# Side-chain replacements in a minibinder against a Vibrio MarR family regulator

The target is a MarR family transcriptional regulator from Vibrio.

Target sequence: MASKKDLVDVMKSRRRLWSPSELCDELGIHVCDLVRLVKAARRSGVDVRHESSELTGFSSKYWLAEGVEC

Starting binder sequence: DIMIEREFEKWSDEDLKTLGETFIDMFREWIRAARYWSPAFRRKIRNYLRFAKALVAVMRRRGGRLARLGNRLNRVKDRLQRLVNQ

Folding the sequences together gives this model.
Amino acid sequence: MASKKDLVDVMKSRRRLWSPSELCDELGIHVCDLVRLVKAARRSGVDVRHESSELTGFSSKYWLAEGVEC
Amino acid sequence: DIMIEREFEKWSDEDLKTLGETFIDMFREWIRAARYWSPAFRRKIRNYLRFAKALVAVMRRRGGRLARLGNRLNRVKDRLQRLVNQ
Repeated sequence: MASKKDLVDVMKSRRRLWSPSELCDELGIHVCDLVRLVKAARRSGVDVRHESSELTGFSSKYWLAEGVEC
Repeated sequence: DIMIEREFEKWSDEDLKTLGETFIDMFREWIRAARYWSPAFRRKIRNYLRFAKALVAVMRRRGGRLARLGNRLNRVKDRLQRLVNQ
């Protein structure tokens, strides 16, 4: 089963807007698992953003926010 | 399914909102691509519809904005269900 580290590693491999379908397919998981993994990554300090609004064309997108990782 | 509902009952309102929005968006995307669905993809859709049914029930019980979002999800879920049944 994919871990929060696997999620972060996938998202770091390409810094872009990710659809839920893309992330689920890449990790081999269900969307319920994705939401749990995003929450777990956030609890560990990773800034995973999610937006589903006019700005994203009314489609869900996830991305890693830029920041200092030192 | 009763077990799926029990799991969603543990989720915070914030997490349910995120999941509901994500389901709506994924389902709309899948509806647009319906003419290309493989048999394997139809099985995946049916699994997701089981989860969506449970999610709608929990969101409706929470009331307020979540219930309104749950109603939106239910409409998209019903449309997807009809397509997968064809």

All structures and outcomes here are computed predictions, and none comes from a binding experiment.

## Round 1

Replacing binder Lys44, in helix 3, with His ranks worse than the starting sequence, which remains the parent sequence. Lys44 forms a salt bridge with target Asp25, whereas the variant cannot be placed reliably on the target. Histidine, shorter and mostly uncharged, probably cannot sustain that pairing.

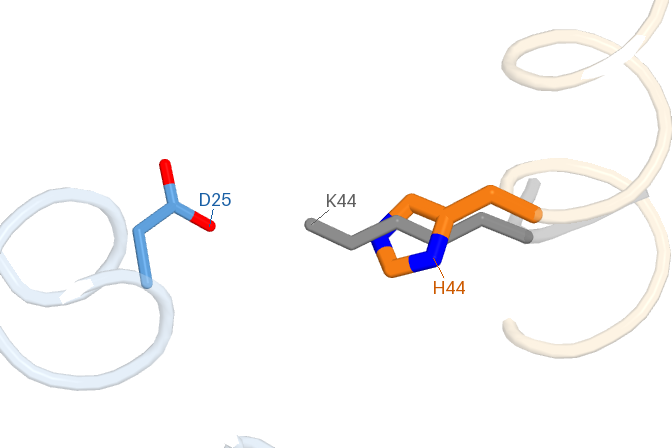
Lys44 to His beside target Asp25, with the old side chain gray, the new one orange and the target's residues blue. Only one of the repeated predictions is pictured each time, with dashes for its possible hydrogen bonds; a bond that most other predictions lack is treated as absent in the text.

## Round 2

Leu19 to Lys and Glu21 to Gln, both in binder helix 2, together come out far behind in the prediction. Leu19 rests on target Val31, Cys32 and Val35, while Glu21 only grazes target His50, Ser52 and Ser60. The variant has no dependable placement. A charge on the nonpolar patch is the likelier cause, though neither replacement is tested alone.

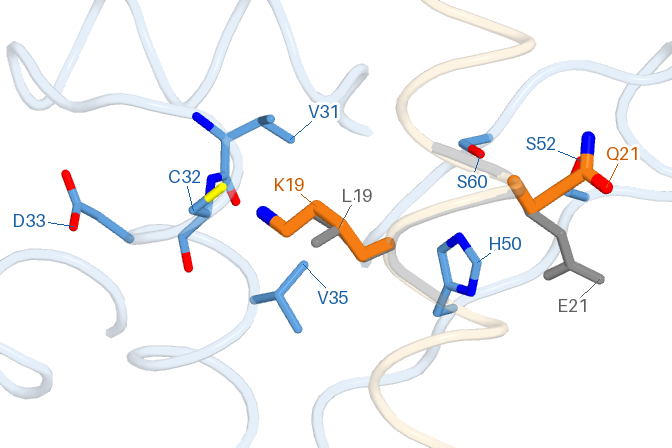
Leu19 to Lys and Glu21 to Gln, overlaid on the earlier pose, near target Val31, Cys32, Val35, His50 and Ser52.

## Round 3

Phe51 to His, in binder helix 3, ranks better and enters the parent sequence. Phe51 lies against target His30 and Cys32, and His51 keeps only the His30 contact. A smaller, more polar side chain may suit this spot, but the contacts alone do not explain the gain.

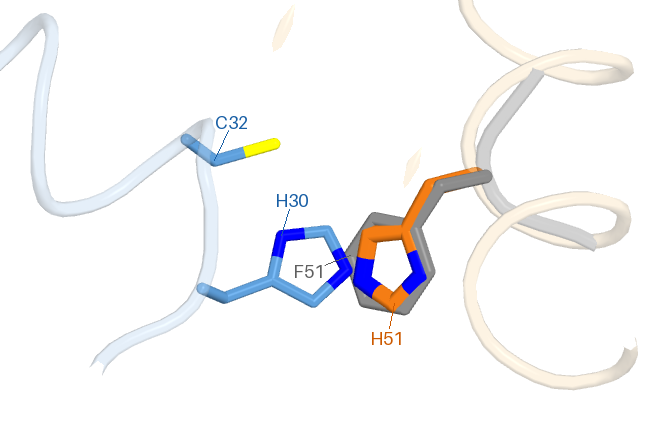
Phe51 to His beside target His30 and Cys32.

## Round 4

With Thr18 to Asn in helix 2, the binder ranks worse. Thr18 touches target His50, but Asn18 finds no lasting partner, and a hydrogen bond from binder Glu29 to target Ser21 also disappears. Threonine's branched, partly nonpolar side chain may fit against the ring better than a short amide.

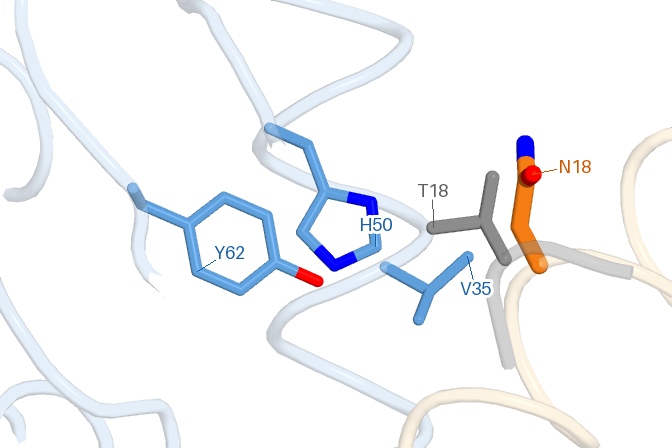
Thr18 to Asn near target Val35, His50 and Tyr62.

## Round 5

Trp11 to Thr, in the loop before binder helix 2, ranks far worse. The indole covers target Cys32, Val35 and Arg36, and threonine, presumably too small to span them, makes no consistent contact. Binder Leu19 also leaves target Val31, although binder Glu21 gains contact with target Ser52.

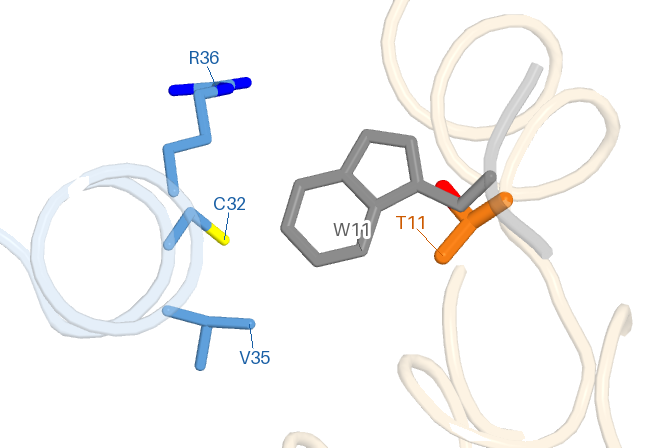
Trp11 to Thr beside target Cys32, Val35 and Arg36.

## Round 6

Combining Thr18 to Arg and Phe23 to Tyr in helix 2 puts the binder far behind the parent sequence. Arg18 hydrogen-bonds to target His50 but brings its positive charge close to target Arg42. Tyr23 keeps the phenylalanine's contact with target Val31 and loses Cys32.

Binder Phe8 also loses target Cys32, and the hydrogen bonds from binder Thr22 and Glu29 to target Tyr62 and Ser21, respectively, disappear. Charge repulsion and the added hydroxyl may both contribute, but their effects are not separated.

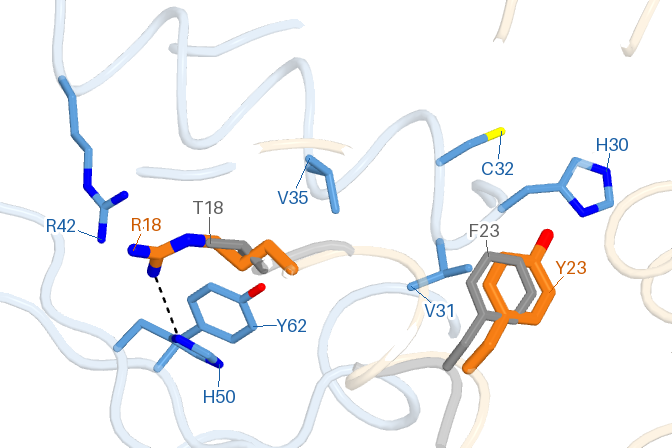
Thr18 to Arg and Phe23 to Tyr near target Val31, Cys32, Arg42 and His50.

## Round 7

Tyr48 to Phe, in binder helix 3, comes out far behind. Tyr48 sits against target His30 and Val31 and hydrogen-bonds to the Val31 backbone, while the variant's position on the target is uncertain. Since phenylalanine lacks only the hydroxyl, that hydrogen bond appears to be an important anchor.

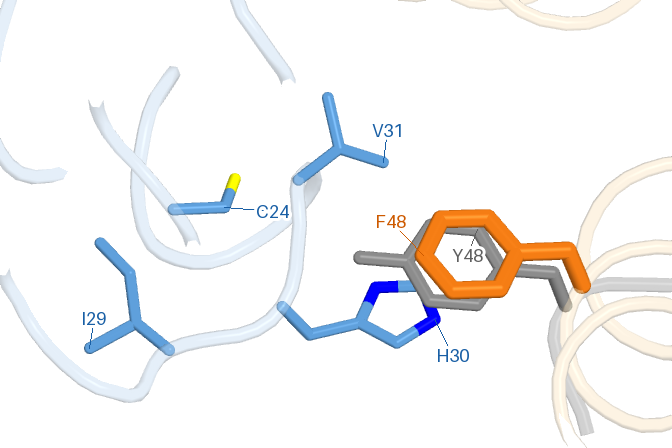
Tyr48 to Phe beside target Cys24, Ile29, His30 and Val31.

## Round 8

The replacement of Lys44 with Arg, in binder helix 3, ranks worse. Both side chains form the salt bridge with target Asp25, although binder Thr18 loses contact with target His50 in the variant. Positive charge alone seems insufficient, and the local contacts do not explain the preference for lysine.

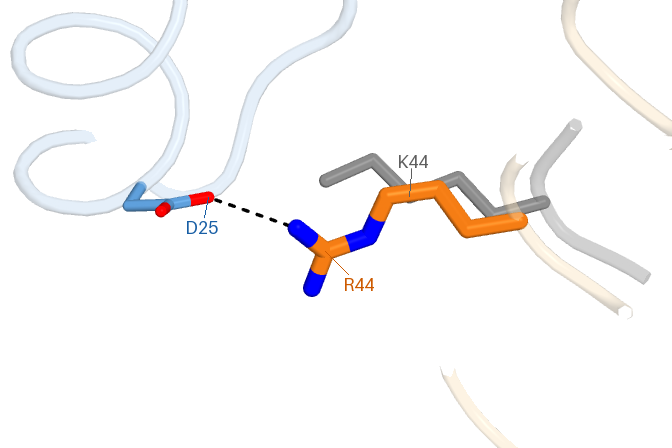
Lys44 to Arg beside target Asp25.

## Round 9

Trp11 to Gln in the binder's loop and Tyr48 to Gln in helix 3 together rank far worse. The rings that cover target Cys32, Val35 and Arg36 at one site and His30 and Val31 at the other are both removed, and no reliable complex emerges. Rounds 5 and 7 suggest that either loss could be costly.

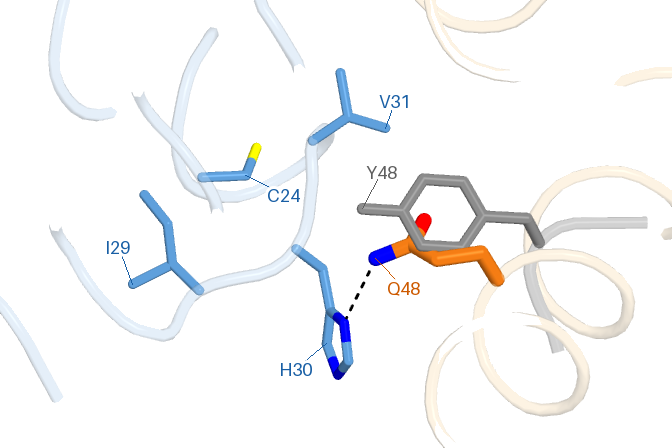
Tyr48 to Gln beside target Cys24, Ile29, His30 and Val31.

## Round 10

A binder carrying Thr18 to Gln in helix 2 and Tyr48 to Ile in helix 3 falls far behind in the prediction. Gln18 keeps the contact with target His50 and adds hydrogen bonds to target Arg42 and Tyr62. Ile48 still touches target His30 but neither touches nor hydrogen-bonds to Val31.

Binder Phe23 also loses target Cys32, and binder Asn47 loses its hydrogen bond to target His30. Given round 7, the missing tyrosine plausibly dominates, and the value of Gln18 alone remains unknown.

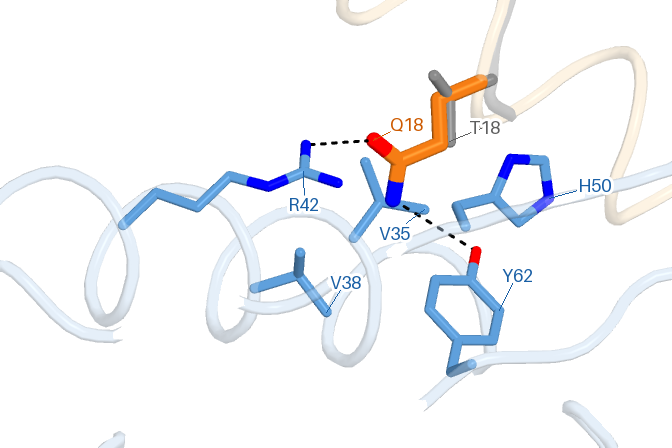
Thr18 to Gln near target Arg42, His50 and Tyr62.

## Round 11

Thr18 to Ile and Phe23 to Met, both in binder helix 2, come out ahead and join His51 in the parent sequence. Ile18 extends the threonine's contact with target His50 to Val35 and Tyr62, as suits a larger nonpolar side chain. Met23 keeps target Val31 and gives up Cys32, which binder His51 now reaches.

Binder Glu21 gains target Ser52, while binder Asp25 loses its hydrogen bonds to target Ser52 and Ser60. Improved nonpolar packing may outweigh those losses, but neither replacement can be credited separately.

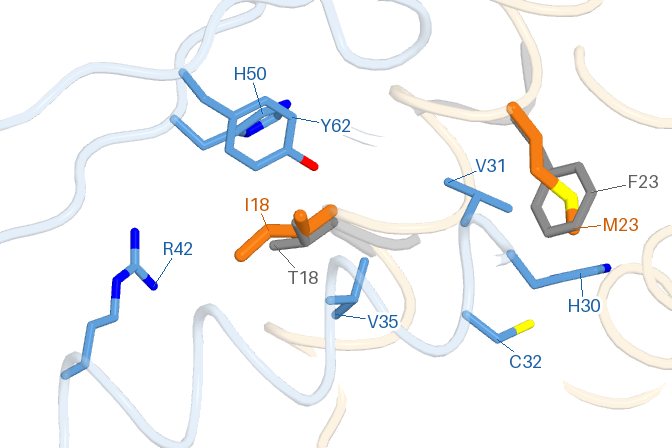
Thr18 to Ile and Phe23 to Met near target Val31, Cys32, Val35, His50 and Tyr62.

## Round 12

With Thr22 to Asp in helix 2, the binder ranks better, and the replacement is carried forward. Thr22 touches target Pro20 and Val31 and hydrogen-bonds to Tyr62. Asp22 retains these interactions, lies against Tyr62 and adds hydrogen bonds to target His50 and Ser60. A carboxylate probably suits this cluster of hydrogen-bond donors.

Nearby, binder Asp25 regains its bond to the target Ser60 backbone, and binder Asp15 reaches target Val35. Binder Ile18 loses target Val35 and Tyr62, and binder His51 loses target Cys32.

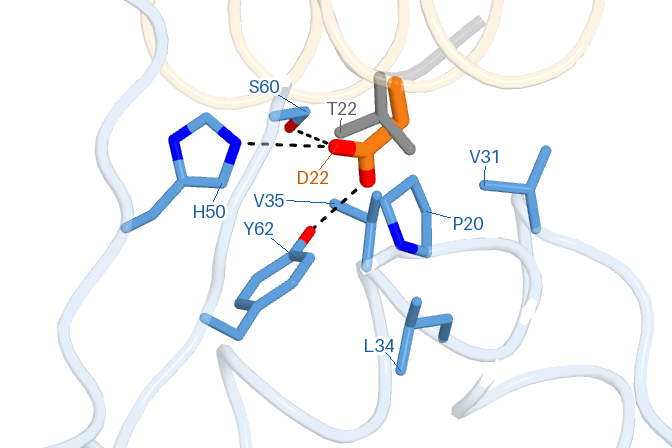
Thr22 to Asp among target Pro20, Val31, His50, Ser60 and Tyr62.

## Round 13

Glu21 to His, in binder helix 2, ranks about level with the parent sequence, which keeps Glu21. The glutamate touches target His50 and Ser52, and the histidine only Ser52. Neither the negative charge nor the His50 contact seems essential at this position.

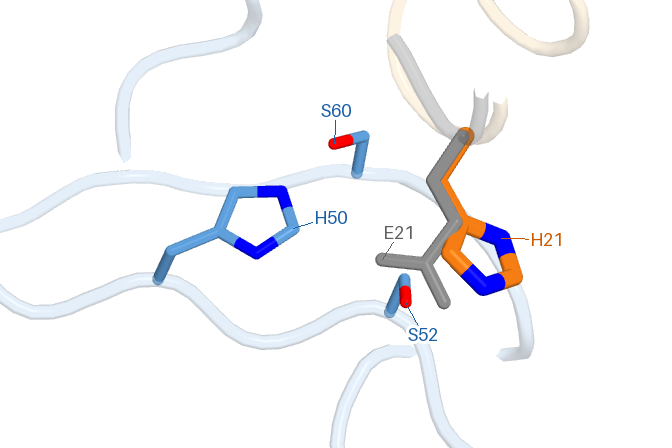
Glu21 to His near target His50, Ser52 and Ser60.

## Round 14

Asp15 to Pro, in binder helix 2, ranks far worse. Asp15 touches target Val35 and forms a salt bridge with target Lys39, whereas the variant yields no trustworthy arrangement of the two chains. Proline removes the charge and may also distort the helix, and either could account for the result.

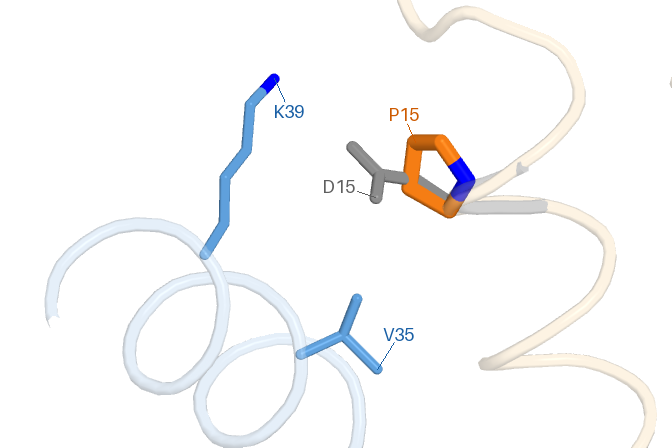
Asp15 to Pro, overlaid on the earlier pose, beside target Val35 and Lys39.

## Round 15

Changing Asp22 to Val in helix 2 leaves the binder far behind. Valine still meets target Pro20 and Val31 but cannot hydrogen-bond to His50, Ser60 or Tyr62. Neighboring contacts also shift, with binder Ile18 trading target His50 for Val35. Aspartate outranks both threonine and valine, which suggests that its fuller hydrogen bonding is what matters.

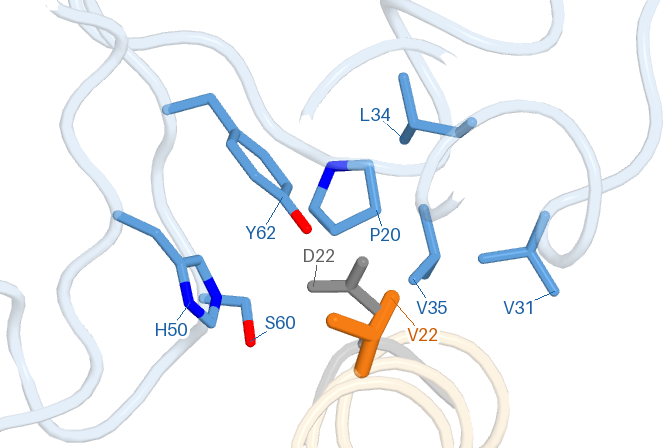
Asp22 to Val among target Pro20, Val31, His50, Ser60 and Tyr62.

## Round 16

His51 to Thr, in binder helix 3, leaves the ranking essentially unchanged, and His51 is retained. Both side chains rest against target His30. Together with round 3, this suggests that a modest polar side chain is enough and that a ring is unnecessary.

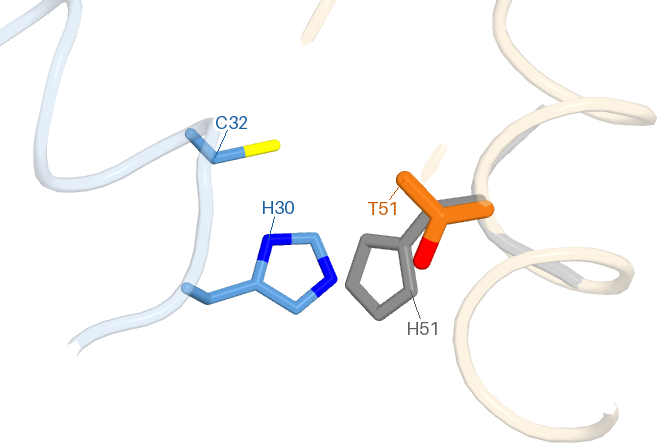
His51 to Thr beside target His30 and Cys32.

## Final design

The best design carries Thr18 to Ile, Thr22 to Asp, Phe23 to Met and Phe51 to His. It ranks far better than the starting sequence, and its interface is predicted with confidence.

Final binder sequence: DIMIEREFEKWSDEDLKILGEDMIDMFREWIRAARYWSPAFRRKIRNYLRHAKALVAVMRRRGGRLARLGNRLNRVKDRLQRLVNQ

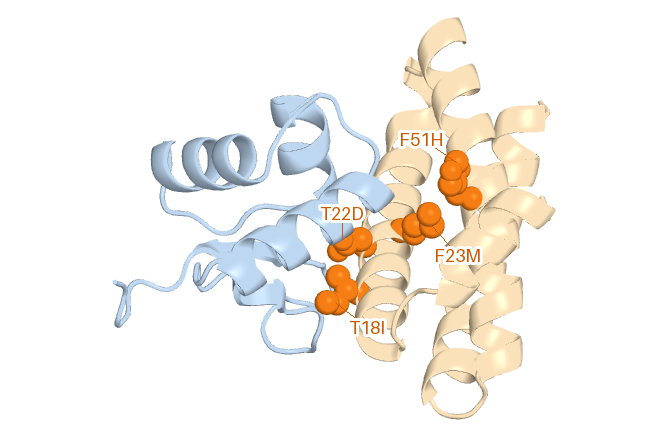
The final complex, with the target pale blue, the binder pale orange and the side chains that differ from the start as orange spheres.

## What the predictions favor

The predictions favor nonpolar cover over target Val31, Cys32 and Val35, supplied by binder Trp11 and Leu19 with Phe8, Met23 and Met26. They also favor specific polar anchors on the binder: Tyr48, whose hydroxyl reaches the target Val31 backbone, and Asp22, which engages target His50, Ser60 and Tyr62. Binder Asp15 and Lys44 add salt bridges to target Lys39 and Asp25, respectively.

Binder Ile18 and Met23 are favored as a pair. Position 21 accepts Glu or His, and position 51 accepts His or Thr, with His preferred to Phe.

The predictions disfavor shrinking binder Trp11, removing the Tyr48 hydroxyl, and placing Pro at 15, Asn at 18, Val at 22, or His or Arg at 44. Positive charges at binder positions 18 and 19 also appear best avoided, although that evidence comes only from paired replacements.